Researcher: The target is a 3-hydroxyacyl-CoA dehydrogenase NAD-binding domain-containing protein from Streptomycetaceae, possibly a single domain of it: MAFTVPADVENRPVAVIGSGTLGRRIALMFATRGGEVRIYDKSKEAGEAARAYVVENVAEVAAGIEGGSPGRAGVTDDMAEALAGAWLVVEAVPERLGAPTCPPDRASC

The starting antibody Fv is: VH: EVQLVQSGAEVKKPGESLKISCKGSGYTFIYYSIHWVRQAPGQRLEWMGSISTKKGKPAYNQKFKDRFVFSLDTSVSTAYLQISSLKAEDTAVYYCARYGGFNDDYWGQGTTVTVSS VL: DIQMTQSPSSVSASVGDRVTITCSASQGIRNRLNWYQQKPGKAPKLLIYHASTLQSGVPSRFSGSGSGTDFTLTISSLQPEDFATYYCQYDNGLRYTFGGGTKLEIK

Here is the predicted structure of the unmutated complex.
């Protein structure tokens, strides 16, 4: 199956599970595409720090990318809220770094 | 509870200066930028600029690059708007707002500034 | 620089009426459009974010639609407490750009 970006990706969030150094960098990467990124962490403080990192850096990084646009970032400590309507879920926790996570339906990884 | 509380109303004469405060509480202040928005009587909302509370770096709407200074005291979770050489057209309500997540809706109550001879 | 043009500048309507307010961006802004309600003497209150998502606690008679450059706010059955000025706002993650506002008056 060829990889394709969903037609309405600009209207659907990417969820990043875990707010450590890797998680916030992944969230920043997706936010430079102009979309919405939701950052989940059980620690509200860690999630807020990761969101702040994205918000502080997204415009500068997006300006250096062809077709880049600053997106928005949010934070939640509620997993159901993080996943609601997400077209892609990325798990960035220490014991699971690099493991792909997709919704059970037909979302591409 | 997240709150932004602004200093009280000011009545000034042209040529004077003032400094409006905006104190954030209920959250980690340096994680969210503060935006300043002006509304002259009967007029639209007008974005003045913002300040990064982590870096302390202001960004101004070009209309407000002169006479308007954003600053911080992070030790008391407070942002400031300083206006120098006040003019009658500076008469307005000045709001601070927190820039945050998807649906942030945290605004200060507004500070009414009246500049008259 | 993106300009936000709001229409109409004012509207007079009766309780129970359906009211539609429009907002146009000078360039495509995807769904990064918010709607605010402002009552006299009060700070703006967020009604709708991401063009069509209702803020928690906002009555379901409010709805938003649109994407790209053209957006609408609809009040399906006007109530007395809906007398206010409504603003659209583009939020690009760094700066706000407000529309000119629409003053909604109840006959």
């Amino acid at each position: 199956m060829a990889f394709t970006v969903p037609a309405d990706v600009e209207n659907r969030p990417v969820a990043v599970i875990g707010s450590g150094t890797l998680g916030r960098r992944i969230a920043l990467m997706f936010a430079t595409r102009g979309g919405e990124v939701r950052i989940y962490d059980k620690s509200k403080e860690a999630g807020e720090a990761a969101r702040a990192y994205v918000v502080e850096n997204v415009a500068e990084v997006a300006a250096g990318i062809e077709g880049g646009s600053p997106g928005r970032a949010g934070v939640t400590d509620d997993m159901a809220e993080a996943l609601a309507g997400a077209w892609l879920v990325v798990e960035a926790v220490p014991e699971r770094l690099g493991a792909p996570t997709c919704p059970p339906d037909r979302a591409s990884c | 509870e997240v709150q932004l509380v602004q200093s009280g109303a000011e009545v000034k004469k042209p040529g004077e200066s003032l400094k409006i405060s905006c104190k954030g509480s209920g959250y980690t202040f340096i994680y969210y930028s503060i935006h300043w928005v002006r509304q002259a009587p009967g007029q639209r909302l007008e974005w003045m600029g913002s300040i990064s509370t982590k870096k302390g770096k202001p960004a101004y709407n070009q209309k407000f690059k002169d006479r308007f200074v954003f600053s911080l005291d992070t030790s008391v979770s407070t942002a400031y708007l300083q206006i120098s050489s006040l003019k009658a057209e500076d008469t307005a309500v000045y709001y601070c707002a927190r820039y945050g997540g998807f649906n942030d809706d945290y605004w200060g109550q507004g500070t009414t500034v009246t500049v008259s001879s | 620089d993106i300009q936000m043009t709001q229409s109409p500048s004012s509207v007079s309507a009766s309780v129970g009426d359906r009211v539609t307010i429009t907002c146009s961006a000078s360039q495509g802004i995807r769904n990064r459009l918010n709607w605010y309600q402002q009552k006299p003497g009060k700070a703006p209150k967020l009604l709708i974010y991401h063009a069509s998502t209702l803020q928690s606690g906002v009555p379901s008679r409010f709805s938003g639609s649109g994407s790209g450059t053209d957006f609408t706010l609809t009040i399906s059955s006007l109530q007395p407490e809906d007398f206010a000025t409504y603003y659209c706002q583009y939020d690009n993650g760094l700066r706000y750009t407000f529309g000119g506002g629409t003053k909604l008056e109840i006959k």

Where does it sit?

Modeller: All structures and binding effects here are computed, with nothing measured. Residues are numbered sequentially along each chain; H: and L: mark the antibody's heavy and light chains, and target residues have no prefix. The heavy chain lies along the helix from E45 to A59 and reaches the strands around E36 and R72. The light chain covers E10, N11, the G34 and P70 loops, and R72.

Researcher: The first step is L:G93A, in CDR-L3, where the glycine has no lasting contact. What happens?

Modeller: It is predicted to improve binding and becomes the parent. The new methyl group rests against P70, probably adding nonpolar contact, and alanine may also steady the loop.

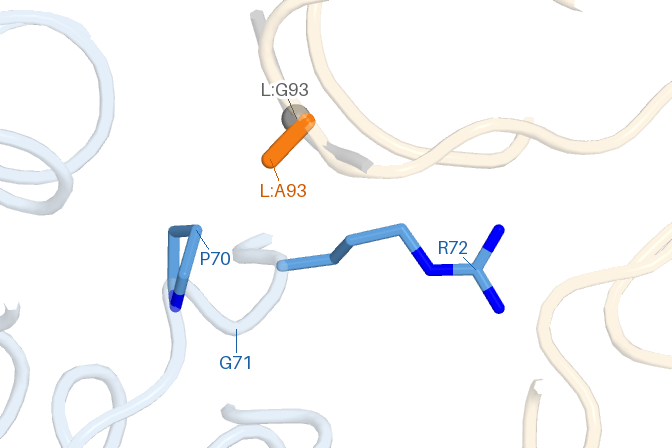
L:G93A near P70, G71 and R72, with the old side chain gray, the new one orange and target residues blue. Each close-up shows one of several predicted models, with close polar atoms joined by dashes; some don't hold up in repeat predictions, and the text doesn't count them.

Researcher: What about H:Y99M/H:F102S/L:R32T? In CDR-H3, H:Y99 touches V55, while H:F102 lies against E36 and R72 to G74. In CDR-L1, L:R32 hydrogen-bonds to the G34 and P70 backbones, close to the like-charged R72.

Modeller: The variant underperforms badly in silico, and no reliable pose emerges. Losing two aromatic rings and a long side chain may strip away too much surface, but no single mutation can be blamed.

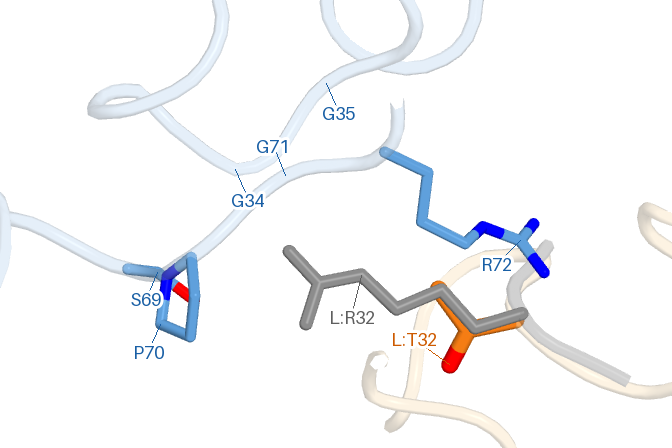
L:R32T, overlaid on the earlier pose, near G34, G35 and S69 to R72.

Researcher: In CDR-H1, H:Y32 hydrogen-bonds to E48 and leans on R51. How does H:Y32G fare?

Modeller: It is expected to reduce affinity sharply. The complex cannot be placed with confidence, which suggests the ring and its hydroxyl help anchor the antibody to the helix.

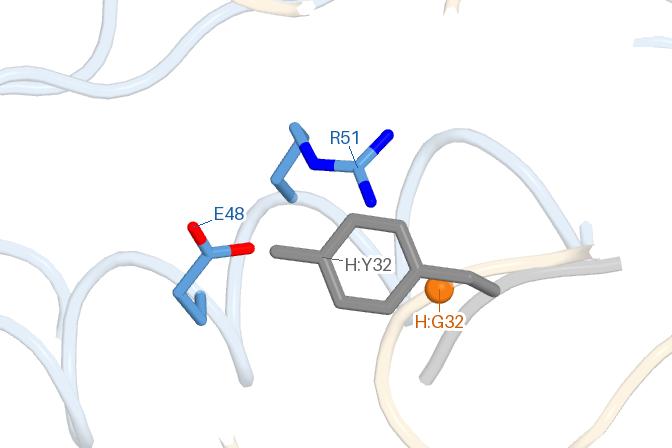
H:Y32G beside E48 and R51.

Researcher: And L:D91R in CDR-L3? The aspartate starts out salt-bridged to R72, though it only grazes it in this parent.

Modeller: Predicted binding is severely impaired, with no dependable pose. A bulky positive side chain beside R72 would plausibly repel and crowd it.

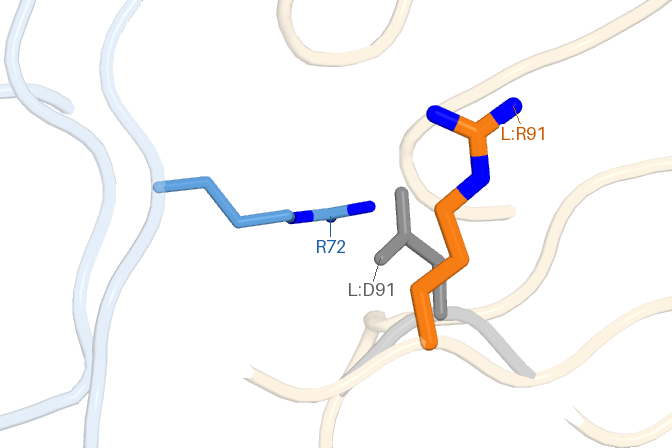
L:D91R, overlaid on the earlier pose, beside R72.

Researcher: L:R32F replaces the arginine that bonds to the G34 and P70 backbones and lies against R72. What does that do?

Modeller: It is expected to enhance affinity and is carried forward. The ring settles against G34, G35, G71 and R72, while L:R30 gains a hydrogen bond to the E10 backbone and the L:D91 backbone gains one to R72. Glycines leave a flat surface suited to a ring, and removing a positive charge near R72 probably helps too.

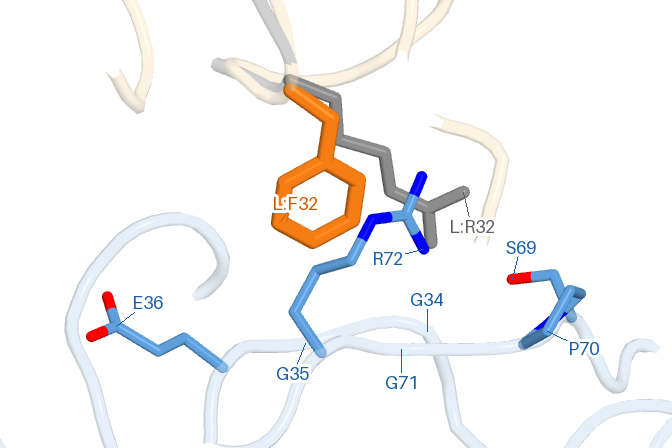
L:R32F among G34 to E36 and S69 to R72.

Researcher: Its neighbour L:N31 touches N11. What comes of L:N31D?

Modeller: That is expected to hurt considerably. The aspartate lies near E36, so repulsion between the acids is a likely cause. L:H50 gains a hydrogen bond to R72, but the L:D91 backbone loses its own, and H:K55 loses contact with E56.

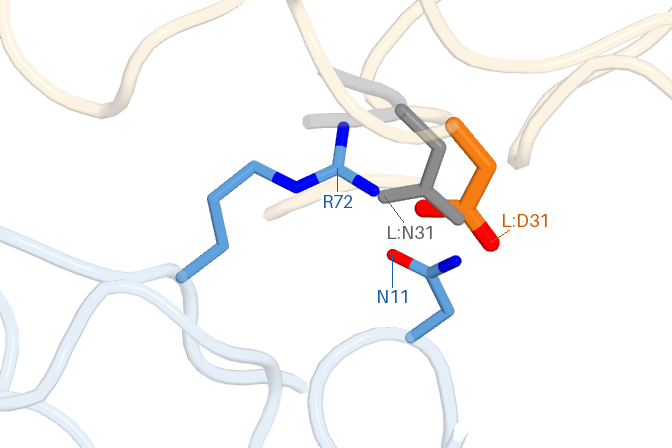
L:N31D with N11 and R72.

Researcher: Consider H:T28Y/H:S52L/L:R30N. H:T28 brushes E45, H:S52 in CDR-H2 hydrogen-bonds to E56, and L:R30 in CDR-L1 bonds to the backbones of E10, R33 and G34.

Modeller: Together they fall far below the parent in silico. H:Y28 gains a hydrogen bond to E45 as H:Y31 loses one, H:L52 touches E56 without bonding, and L:N30 reaches only G34. L:N31 also leaves N11. The lost polar contacts may explain the drop, though the mutations cannot be separated.

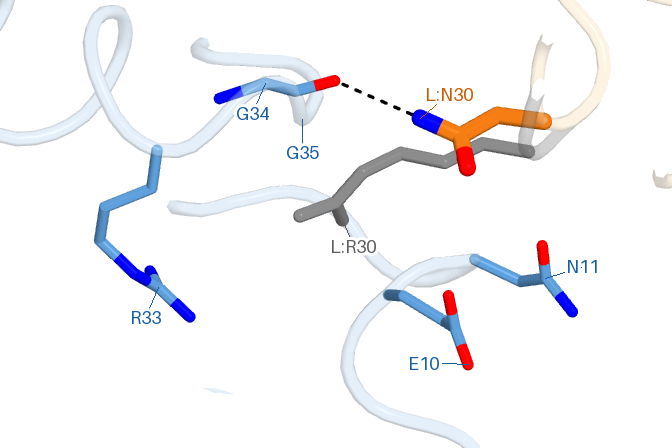
L:R30N near E10, N11 and R33 to G35.

Researcher: L:L94, in CDR-L3, has no persistent contact in the parent. Does L:L94V matter?

Modeller: Predicted binding is essentially unchanged, so the parent stays. The valine just skims A59, and apparently neither side chain contributes much here.

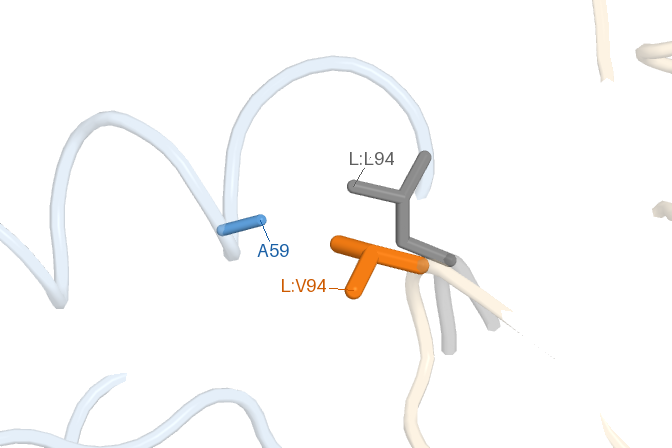
L:L94V beside A59.

Researcher: Next is L:R30L/L:N31S/L:Y90Q. L:R30 has its backbone partners, L:N31 touches N11, and L:Y90 in CDR-L3 lightly meets R72.

Modeller: This is predicted to impair binding greatly, and the placement becomes uncertain. Leucine cannot supply the arginine's hydrogen bonds, but the other mutations could matter as well.

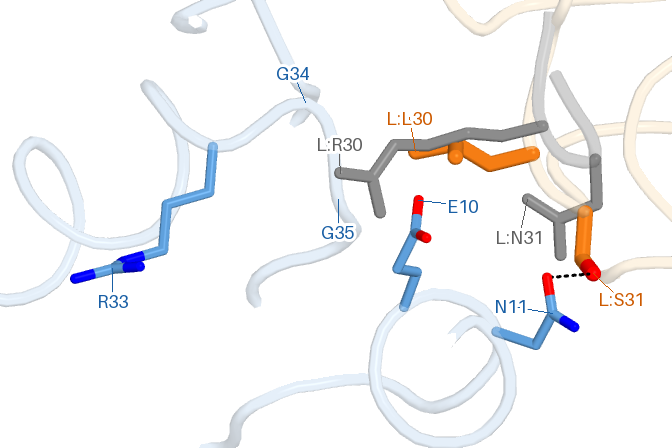
L:R30L/L:N31S near E10, N11 and R33 to G35.

Researcher: What of H:G101S in CDR-H3? The glycine makes only glancing contact with V55, R72 and A73.

Modeller: It is level with the parent in silico and is not kept. Serine hydrogen-bonds to the V75 backbone, H:K55 bonds to the E56 backbone and L:F32 reaches E36, but H:Y32 loses a bond to R51. The gains and loss may cancel.

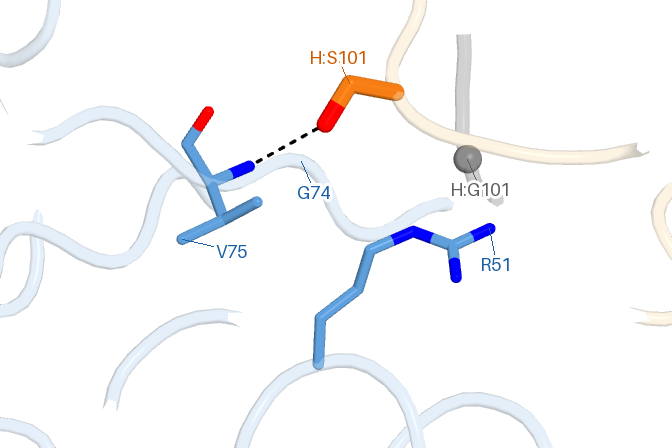
H:G101S near R51, G74 and V75, with the old binder overlaid on the new pose.

Researcher: H:Y31, in CDR-H1, hydrogen-bonds to E45 and covers E48, A49 and A52. How about H:Y31D?

Modeller: A large loss of affinity is expected, and no trustworthy pose remains. Aspartate probably both uncovers the alanines and brings a negative charge up to two glutamates.

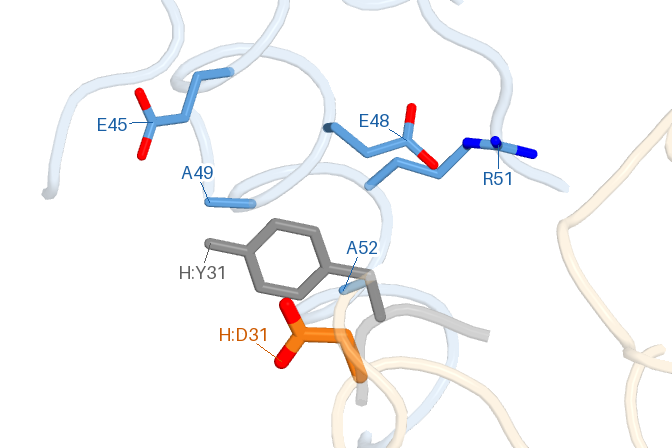
H:Y31D near E45, E48, A49, R51 and A52.

Researcher: And H:Y31F, replacing that same tyrosine?

Modeller: Expected affinity hardly moves, and the parent keeps tyrosine. Phenylalanine gives up E45 but still covers E48, A49 and A52. Taken with the aspartate result, this suggests the ring matters more than the hydroxyl.

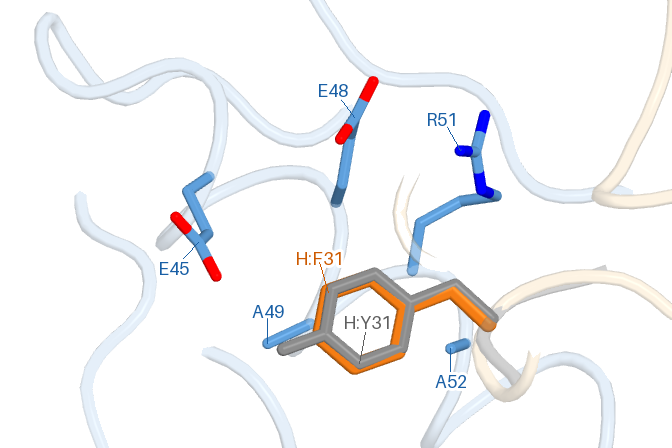
H:Y31F near E45, E48, A49, R51 and A52.

Researcher: Now H:Y99F/L:D91S/L:L94V. H:Y99 touches V55, L:D91 has a salt bridge and a backbone hydrogen bond to R72, and L:L94 has no stable partner.

Modeller: The combination outperforms the parent in silico and replaces it. The H:F99 backbone bonds to R51, L:S91 only grazes R72, and L:V94 meets P70. L:H50 gains a hydrogen bond to R72, L:N92 gains one to the P70 backbone, and L:F32 reaches E36, while H:Y31 and H:Y32 lose bonds to E45 and R51. A closer fit around P70 may outweigh the lost salt bridge. L:L94V was neutral alone, so the gain likely involves the others, but neither is isolated.

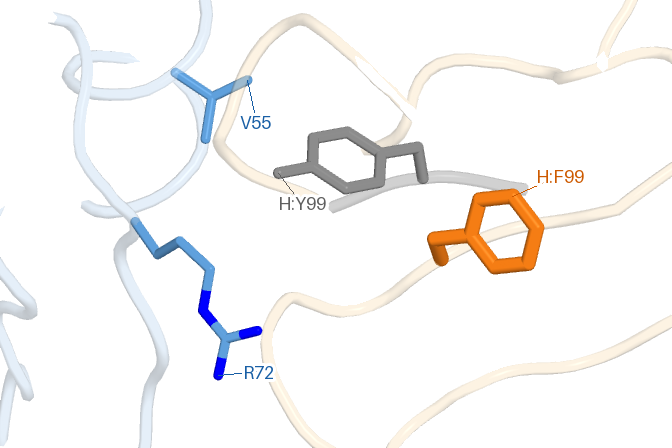
H:Y99F with V55 and R72.

Researcher: In CDR-H2, H:K55 hydrogen-bonds to the E56 backbone. What does H:K55R bring?

Modeller: No real change in predicted binding, so lysine stays. Arginine forms a salt bridge with E56, but H:F102 loses contact with R72. If the bridge is exposed to water, it may be worth little.

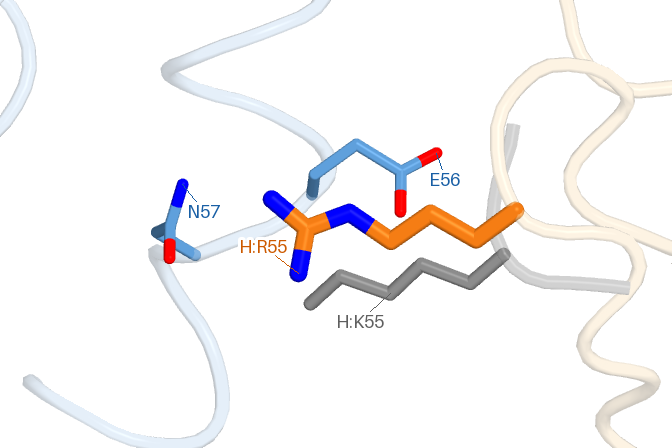
H:K55R beside E56 and N57.

Researcher: Take H:G101Q/L:F32Y/L:V94L. H:G101 skims R51, R72 and A73, L:F32 lies on G35, E36, G71 and R72, and L:V94 touches P70.

Modeller: The set is expected to hurt substantially. Yet H:Q101 bonds to the A73 backbone, L:Y32 bonds to those of G35 and E36, and L:L94 reaches A59 and P70. Meanwhile the H:G100 backbone loses its bond to R51, H:F102 leaves R72, and L:R30 trades contact with G35 for E10. Larger side chains may be displacing their neighbours, though the contacts do not single out a cause.

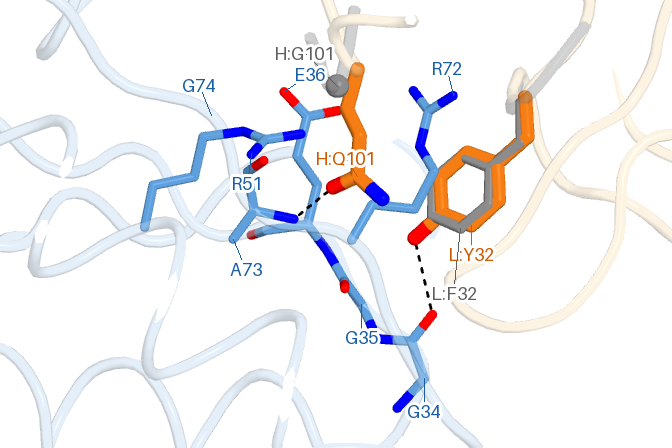
L:F32Y/H:G101Q near G34 to E36, R51 and R72 to G74.

Researcher: What if L:F32, lying on G35, E36, G71 and R72, changes alone, as L:F32V?

Modeller: It underperforms by a wide margin in silico. The antibody adopts a different pose, with the valine against P70. A short, branched side chain probably cannot span the surface the ring covers.

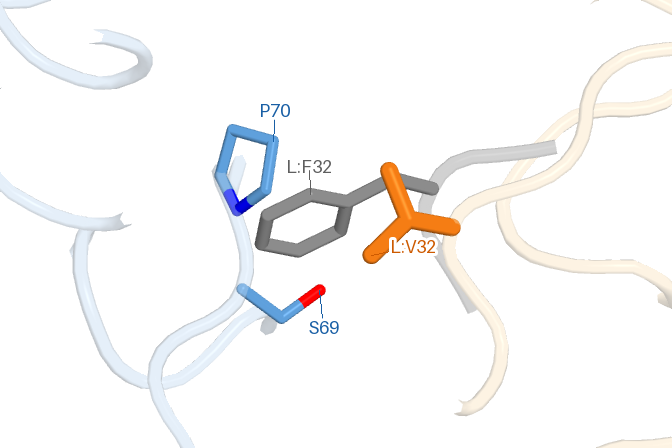
L:F32V near S69 and P70, with the old binder overlaid on the new pose.

Researcher: And L:R30E? The arginine bonds to the E10, R33 and G34 backbones and rests on G34 and G35.

Modeller: Affinity is predicted to fall steeply. Glutamate makes only faint contact with E10, N11, G34 and G35, while L:N31 leaves N11 and L:N92 no longer rests on P70. It cannot donate hydrogen bonds to backbone carbonyls, and E10 may repel it. This fits the poor results of the combinations with asparagine or leucine here.

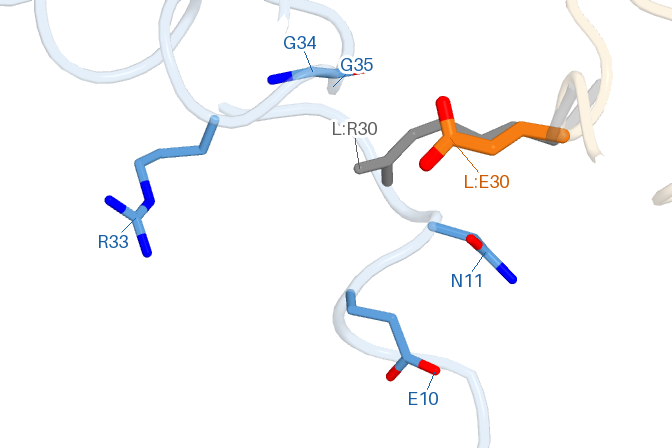
L:R30E near E10, N11 and R33 to G35.

Researcher: Which design comes out best overall?

Modeller: The one carrying H:Y99F/L:R32F/L:D91S/L:G93A/L:L94V, which far outperforms the start in silico and has a confidently predicted interface: VH: EVQLVQSGAEVKKPGESLKISCKGSGYTFIYYSIHWVRQAPGQRLEWMGSISTKKGKPAYNQKFKDRFVFSLDTSVSTAYLQISSLKAEDTAVYYCARFGGFNDDYWGQGTTVTVSS VL: DIQMTQSPSSVSASVGDRVTITCSASQGIRNFLNWYQQKPGKAPKLLIYHASTLQSGVPSRFSGSGSGTDFTLTISSLQPEDFATYYCQYSNAVRYTFGGGTKLEIK

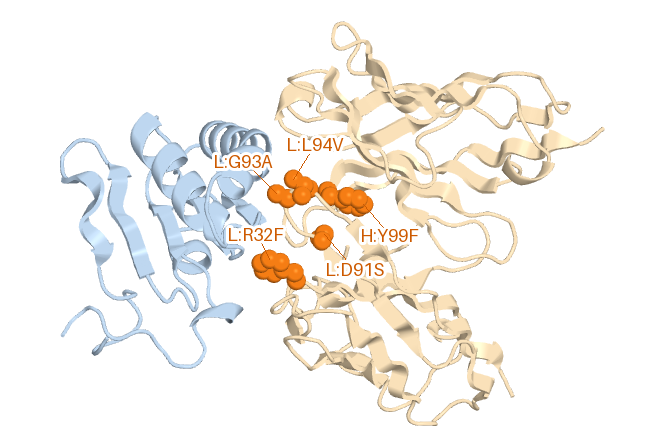
The final complex, with the target pale blue, the binder pale orange and side chains that differ from the start as orange spheres.

Researcher: So what does this target want from a binder?

Modeller: The predictions favor aromatic rings at H:31 and H:32 against the helix, and phenylalanine at L:32 across the glycine-rich surface beside R72. They favor arginine at L:30 to bond with the target backbone, the neutral asparagine at L:31, and alanine at L:93 by the P70 loop. H:F102 over the strands and H:S52 at E56 look worth keeping, although they change only in combinations. H:F99, L:S91 and L:V94 are supported as a set, and H:55 and H:101 tolerate conservative swaps.

The predictions argue against acids at H:31, L:30 or L:31, which face acidic target residues, against arginine at L:91 beside R72, and against shrinking the rings at H:32 or L:32. An added hydrogen bond or salt bridge does not by itself raise predicted affinity, especially when neighbouring contacts are lost.